Designing a minibinder against a stress-response A/B barrel protein

The target is the stress-response A/B barrel domain-containing protein from Peptostreptococcus.

Target sequence: MKHIVLFKFEDRDCLDKVDRLLEETYEKLENTHKVIEGYKFSINCLEDKENNMDIILFVDLASSEALPAYINHPDHQEVLAKLKSLGLKDKSVIDIH

Starting binder sequence: GSPAEVIEEKMEEVLKAKPGDYIALMALAKGKLNVAIMPSKNGEPEEPVAAFSLDADFSQEELDALAEKMKEKYGVEFTVVSSSQ

The two are predicted to dock like this:
Amino acid sequence: MKHIVLFKFEDRDCLDKVDRLLEETYEKLENTHKVIEGYKFSINCLEDKENNMDIILFVDLASSEALPAYINHPDHQEVLAKLKSLGLKDKSVIDIH
Amino acid sequence: GSPAEVIEEKMEEVLKAKPGDYIALMALAKGKLNVAIMPSKNGEPEEPVAAFSLDADFSQEELDALAEKMKEKYGVEFTVVSSSQ
Repeated sequence: MKHIVLFKFEDRDCLDKVDRLLEETYEKLENTHKVIEGYKFSINCLEDKENNMDIILFVDLASSEALPAYINHPDHQEVLAKLKSLGLKDKSVIDIH
Repeated sequence: GSPAEVIEEKMEEVLKAKPGDYIALMALAKGKLNVAIMPSKNGEPEEPVAAFSLDADFSQEELDALAEKMKEKYGVEFTVVSSSQ
């Protein structure tokens, strides 16, 4: 299962901090906690304009049955809270089964 | 502009930044159309490079018509995927 998460922030000034936060968190989710099979993220190539998201996070899961363990993991819940404190404005999801 | 025109403008912006072959995913959930654009290599999708979200309520027929238009106009395969609730 491919789980694509789209993040929009109040502005892109926070993206260096977001980069480090996502790297630290998702490295552990994959390699220490083993609740995901892999991850990558990138800055949207579209400019910071209306409707354009800012960060595209790709999460690889073994199956849809693996989603609850990832979603409910304390480190995942904590990273979302930290993203909100950095100005997270909107979050959207695209799932490929 | 209309949601369809916005999608065309975004696709043109991606193609202008980097010409190439692309696949797009569209997911309709909770009155939003989420779109991710991925480079395609030999028909295989690569990691997304662009994404946007529109306040839009499309029927399946409208999504299919949009996908057909985008394939005809840009040669981009737009795939409609299900959103989990």

All structures and binding outcomes described here are computational predictions, not measurements.

Step 1. Mutating binder Asn34 to Thr has a strongly negative predicted effect. From the binder's second strand, asparagine hydrogen bonds to target Ser92 and the backbone of target Val93. Threonine lies against target Ser92 and Ile94 but makes neither bond, probably because its hydroxyl lacks the reach of the amide. The starting design remains the incumbent, the best so far and the basis for the next step.

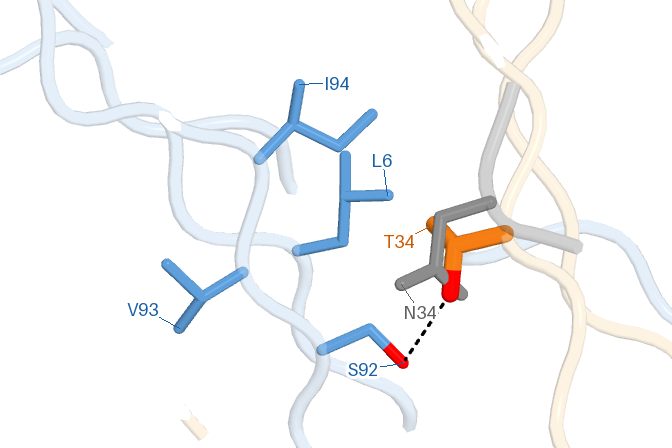
Asn34 to Thr, with the old side chain gray, the new one orange, and target Leu6, Ser92, Val93 and Ile94 blue. These views use one predicted model apiece and draw its polar contacts as dashes; a bond that most other predictions lack is treated as absent in the text.

Step 2. Binder Ala29 to Lys and Val49 to Tyr together leave the modelled interaction essentially unchanged. Neither residue at position 29 holds a lasting contact with the target. Tyr49 adds packing against target Cys45 and preserves the bond between their backbones, which needs no particular side-chain group. Neither mutation is kept.

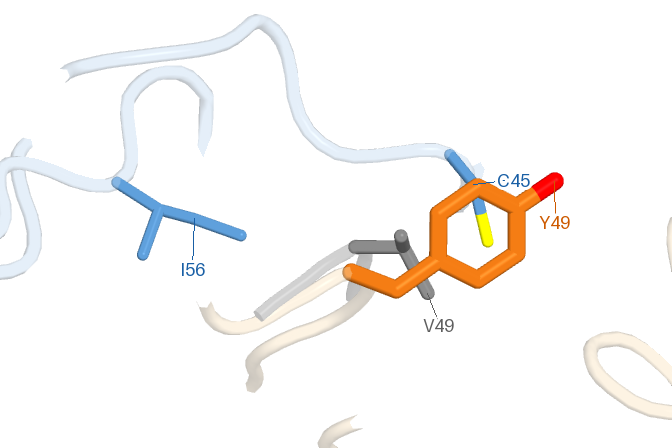
Val49 to Tyr, with target Cys45 and Ile56.

Step 3. With binder Ala50 to Gln, the modelled interaction gets much weaker. The alanine methyl rests against target Leu46, whereas glutamine gives up that contact and hydrogen bonds to target Asn52. Binder Pro48 also loses its backbone bond to target Ser42. A small nonpolar group seems to suit this part of the third strand better than a long polar one, and Ala50 stays.

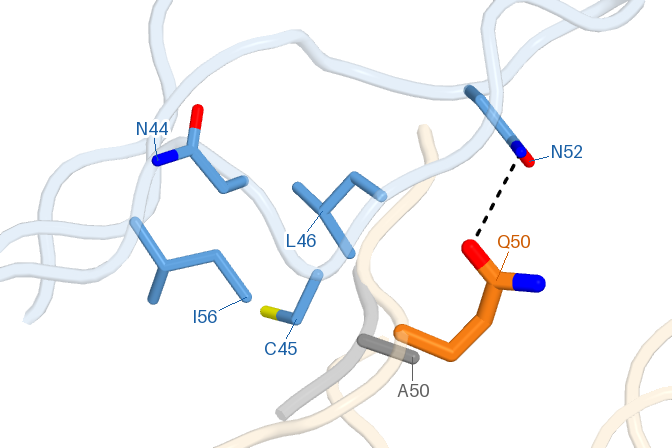
Ala50 to Gln, with target Asn44, Leu46 and Asn52.

Step 4. The predicted effect of binder Phe52 to Asp is strongly negative. Phenylalanine only grazes target Leu6, Leu46 and Asn51 through Met53, yet the mutant cannot be placed reliably on the target. Such light contacts do not explain the loss; the ring may support the binder's own fold in a way a charged group cannot. The incumbent stands.

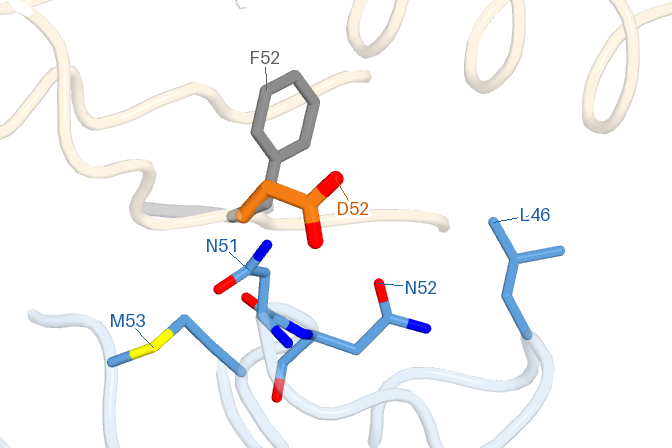
Phe52 to Asp, with target Leu46, Asn51, Asn52 and Met53.

Step 5. Binder Asn34 to Gln makes the modelled interaction weaker. The longer amide still hydrogen bonds to target Ser92 and touches target Ile94, but it misses the backbone of target Val93. Keeping one of the two bonds may be why glutamine costs less than threonine, which keeps neither. Asn34 is retained.

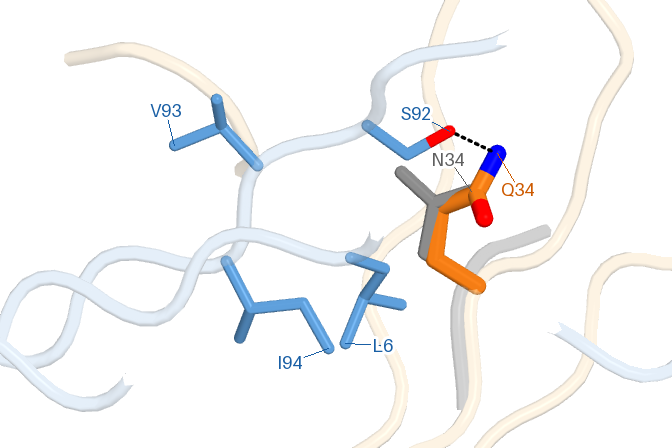
Asn34 to Gln, with target Ser92, Val93 and Ile94.

Step 6. Changing binder Val81 to Arg greatly weakens the modelled interaction. This loop valine brushes target Ile94 and Asp95, and arginine forms no salt bridge with the aspartate despite their opposite charges. The binder shifts, and its Lys10 loses a hydrogen bond to target Asn52. The long charged side chain may disturb how the whole binder sits, and the mutation is dropped.

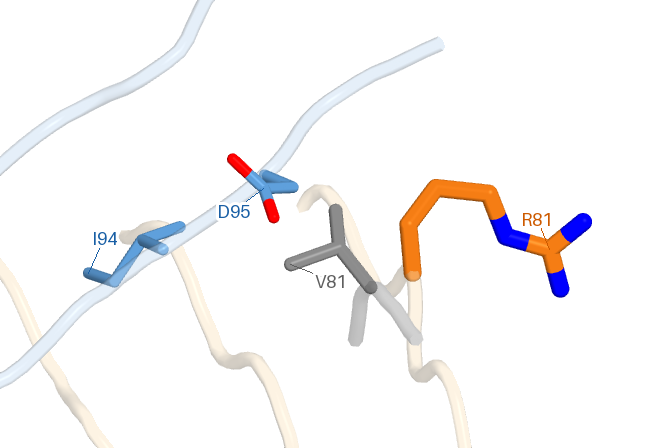
Val81 to Arg, with target Ile94 and Asp95.

Step 7. For binder Ala27 to Val, the predicted effect is negative. Both side chains reach from the first strand to target Ile94, and no contact is lost, so the cause is unclear. A branched residue may crowd a space that a methyl already fills. Ala27 stays.

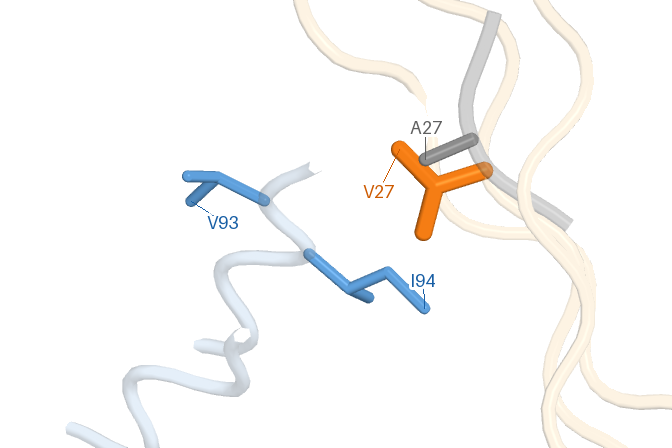
Ala27 to Val, with target Val93 and Ile94.

Step 8. With binder Leu25 to Phe, the modelled interaction gets much stronger. Leucine, on the first strand, contacts target Ile94 and Ile96, while phenylalanine settles against Ile96. A broad ring may cover this hydrophobic stretch of target strand better, although the contacts alone do not explain the gain, and binder Pro48 even loses its backbone bond to target Ser42. The Phe25 design becomes the incumbent.

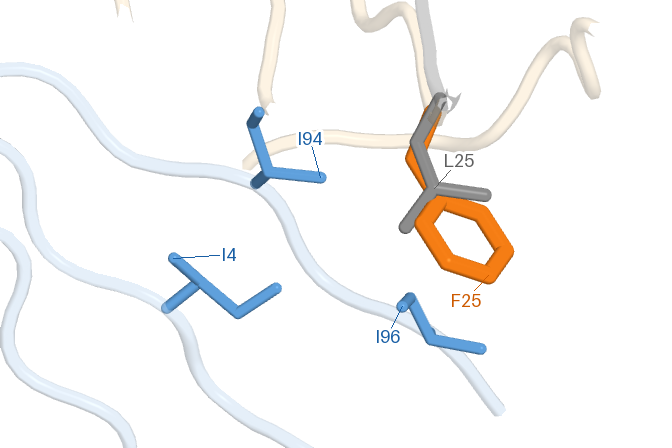
Leu25 to Phe, with target Ile4, Ile94 and Ile96.

Step 9. Binder Val14 to Phe and Ala36 to Ser have a strongly negative predicted effect as a pair. On the first helix, Phe14 presses against target Leu46, which valine only skims, while binder Lys10 loses its contact with that leucine. Ser36 brings a hydroxyl near target Ile4, Ile56 and Ile94, whose side chains cannot hydrogen bond. Either crowding or misplaced polarity could be responsible, and both mutations are discarded.

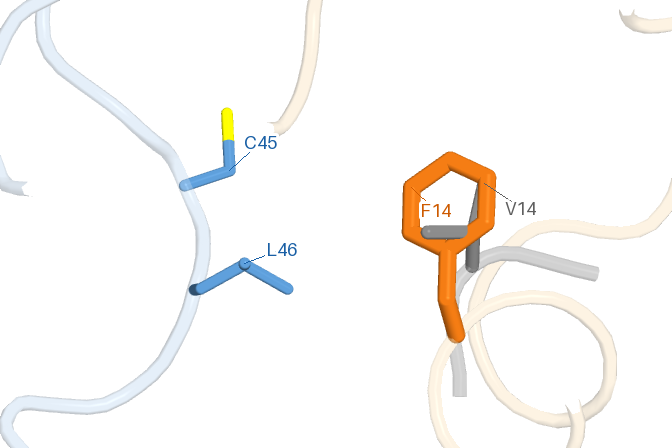
Val14 to Phe, with target Cys45 and Leu46.

Step 10. Combining binder Glu13 to Trp with Ser53 to Thr makes the modelled interaction much weaker. Glu13, on the first helix, lies loosely beside target Leu46 and Lys49. Tryptophan removes its charge and leans on Leu46, and binder Lys10 again loses its contact there. Thr53 keeps the backbone bond to target Asn51 and adds packing on target Met53. This step alone cannot divide the blame, and the incumbent holds.

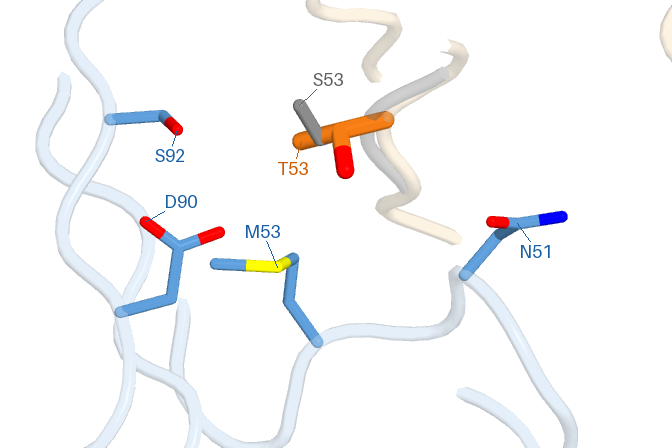
Ser53 to Thr, with target Asn51, Met53, Asp90 and Ser92.

Step 11. On its own, binder Ser53 to Thr has a roughly neutral predicted effect. As before, the backbone bond to target Asn51 survives and threonine touches target Met53. The loss in step 10 therefore points to Trp13, alone or in combination. Binder Lys10 leaves target Leu46 here too, so that lost contact is unlikely to explain the previous two outcomes by itself. Ser53 is kept.

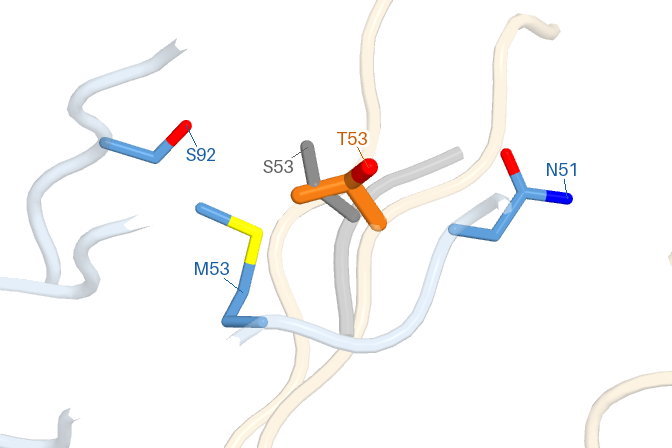
Ser53 to Thr, with target Asn51, Met53 and Ser92.

Step 12. Binder Met38 to Phe and Ala51 to Phe together have a positive predicted effect. Met38 scarcely reaches target Ile4, whereas Phe38 meets the ring of target Phe58. Ala51 contacts target Leu6 and Ile56, whereas Phe51 spreads across target Ser42 through Asn44 and Met53 through Ile56, keeping its backbone bonds to Asn44 and Met53. The binder shifts, moving its Phe25 from target Ile96 to Ile94 and breaking its Asn34 bond to target Val93. Fuller packing plausibly outweighs that loss, though neither mutation can take sole credit. Both join Phe25 in the new incumbent.

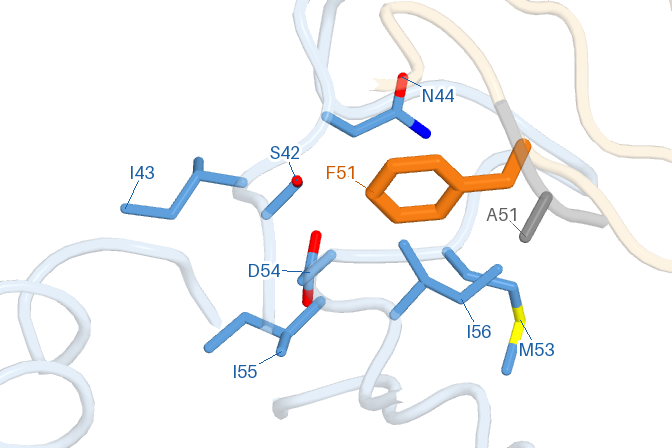
Ala51 to Phe, with target Ser42 through Asn44 and Met53 through Ile56.

Step 13. The modelled interaction gets weaker with binder Leu54 to Asp. On the third strand, leucine's packing against target Asn51 gives way to a hydrogen bond with the same residue. Drawing a carboxylate out of water is costly, and the new bond probably does not repay that cost. Leu54 remains.

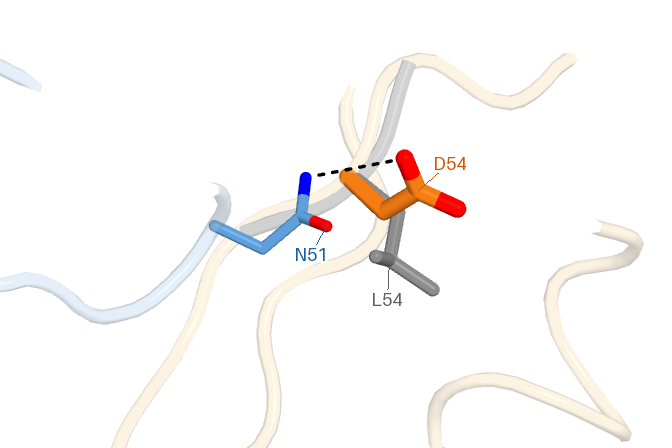
Leu54 to Asp, with target Asn51.

Step 14. For binder Val6 to Ala with Glu47 to Met, the predicted effect is strongly negative. Ala6 loses a faint contact between the first helix and target Asn51. In the binder's loop, Met47 lies along target Lys40, Phe41 and Ser42 but cannot reproduce glutamate's hydrogen bond to Ser42. Binder Ser53 also loses a bond to target Asn51. Lost polar contacts or a less well packed helix could each contribute, and neither mutation is carried forward.

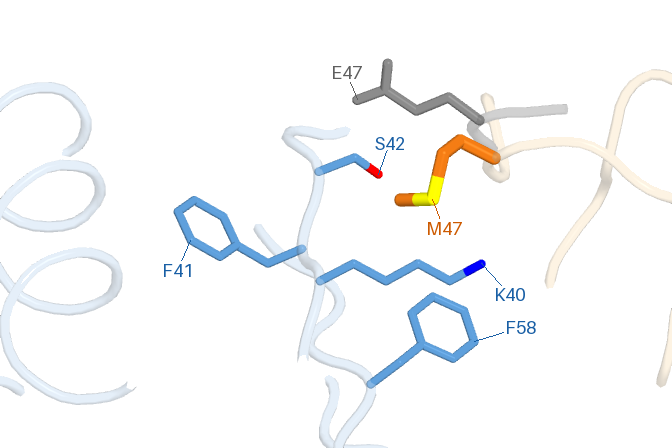
Glu47 to Met, with target Lys40, Phe41, Ser42 and Phe58.

Step 15. Pairing binder Glu47 to His with Phe51 to Leu greatly weakens the modelled interaction. No dependable arrangement of the complex emerges, so the new contacts are unknown. Removing both the glutamate that bonds to target Ser42 and the ring that lies between target Ser42 and Ile56 may leave this region poorly anchored, but the two effects cannot be separated. The incumbent is unchanged.

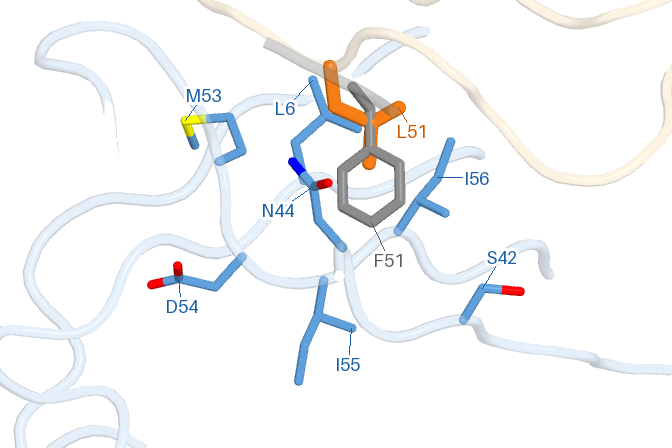
Phe51 to Leu, with target Leu6, Ser42, Asn44, Met53 and Ile56.

Step 16. Binder Phe51 to Ala and Ser84 to Asp give a negative predicted effect. Alanine preserves the backbone bonds to target Asn44 and Met53 but covers far less surface. Near the binder's C terminus, Ser84 hydrogen bonds to target His97 and the backbone of target Asp95; Asp84 loses both bonds, perhaps through repulsion from Asp95. Either change could account for the decline, so both are set aside.

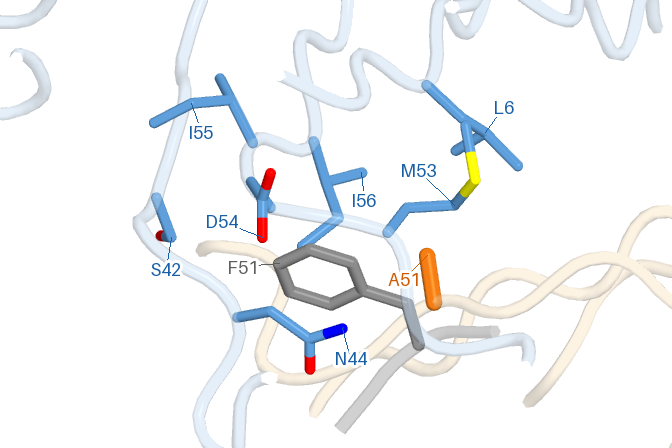
Phe51 to Ala, with target Leu6, Asn44, Met53 and Ile56.

Step 17. Mutating binder Phe51 to Tyr makes the modelled interaction weaker. Tyrosine hydrogen bonds to the backbone of target Asn44 and reaches target Leu6, but it loses packing on target Ser42, Ile43 and Asp54. The two residues differ only by a hydroxyl, which suggests that accommodating this group pulls the ring from its better fit. Phe51 stays.

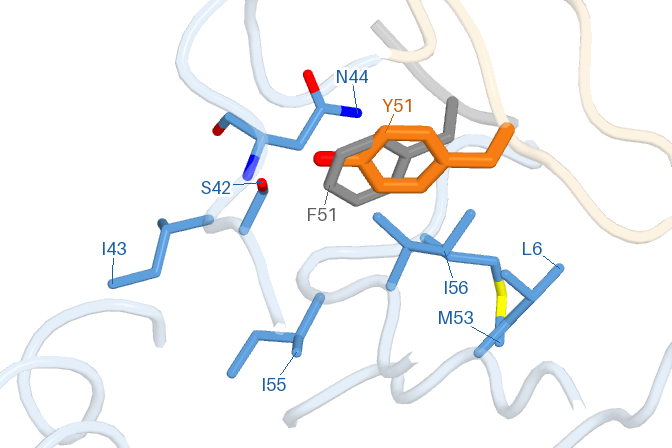
Phe51 to Tyr, with target Leu6, Ser42, Ile43, Asn44 and Ile56.

Step 18. The predicted effect of binder Glu13 to Arg is negative. In the incumbent, Glu13 forms a salt bridge with target Lys49. Arginine pairs with target Asp48 instead and rests on target Leu46, while binder Ser53 loses a bond to target Asn51. As with tryptophan, a larger residue reaches Leu46 without benefit, so an acid near Lys49 appears preferable. Glu13 is retained.

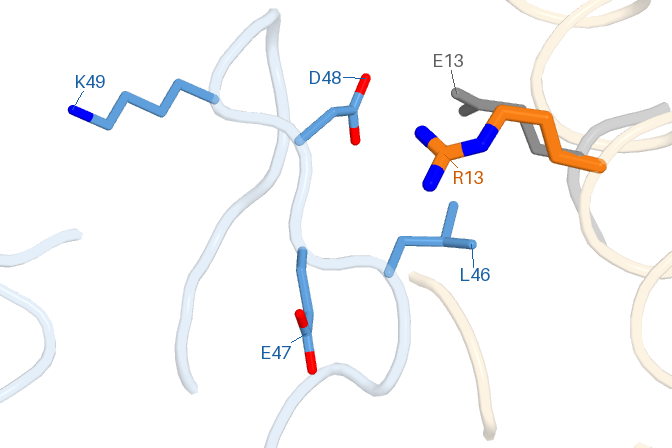
Glu13 to Arg, with target Leu46, Glu47, Asp48 and Lys49.

Step 19. With binder Ala29 to Leu, the modelled interaction gets much weaker. Alanine just brushes target Val93, and leucine finds no stable partner. Elsewhere, binder Phe25 moves from target Ile94 to Ile96, and binder Glu47 loses packing on target Ser42. The contacts give no clear cause, and size alone is a doubtful one, since lysine is tolerated here in the earlier design of step 2. The mutation is not kept.

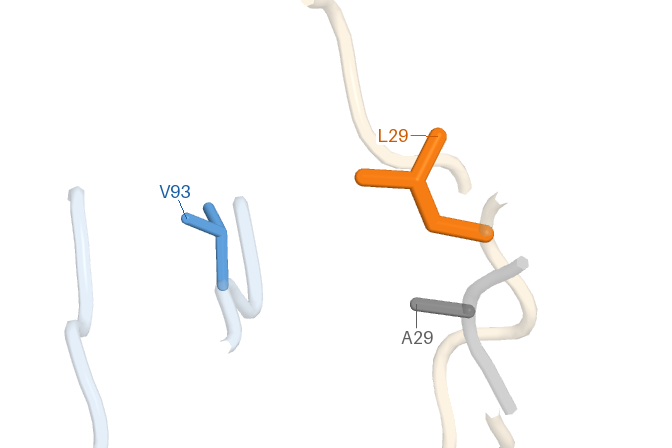
Ala29 to Leu, with target Val93.

The best design overall is the incumbent from step 12, carrying Leu25 to Phe, Met38 to Phe and Ala51 to Phe. Its modelled interaction is much stronger than that of the starting design, and its interface is predicted with confidence.

Final binder sequence: GSPAEVIEEKMEEVLKAKPGDYIAFMALAKGKLNVAIFPSKNGEPEEPVAFFSLDADFSQEELDALAEKMKEKYGVEFTVVSSSQ

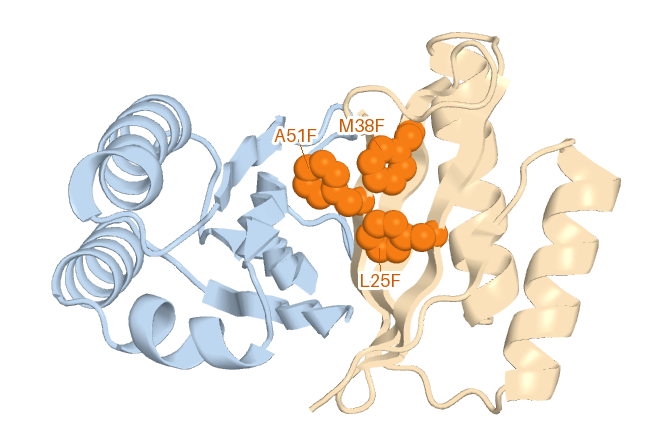
The final complex, with the target pale blue, the binder pale orange, and side chains that differ from the start as orange spheres.

The predictions favor a binder whose third strand forms backbone hydrogen bonds from positions 49, 51 and 53 to target Cys45, Met53 and Asn51, with aromatic side chains covering the target's strands. Binder Phe25, beside target Ile4 and Ile94, gives the clearest individual gain. Binder Phe38, against target Phe58, and Phe51 are favored as a pair, with phenylalanine preferred to tyrosine at 51. Around these rings, the models favor alanine at binder positions 27, 29 and 50 and retention of the nonpolar Phe52, Leu54 and Val81.

The favored polar contacts join binder Asn34 to target Ser92 and binder Glu13 to target Lys49. The best model also links binder Glu47 and Ser84 to target Ser42 and His97, contacts probed only by paired mutations, and binder Lys32 to target Asp90, which is untested. The predictions argue against changing the reach of Asn34, placing bulky residues at binder position 13, introducing charge at 52 or 81, and trading nonpolar packing at 50 or 54 for a new hydrogen bond.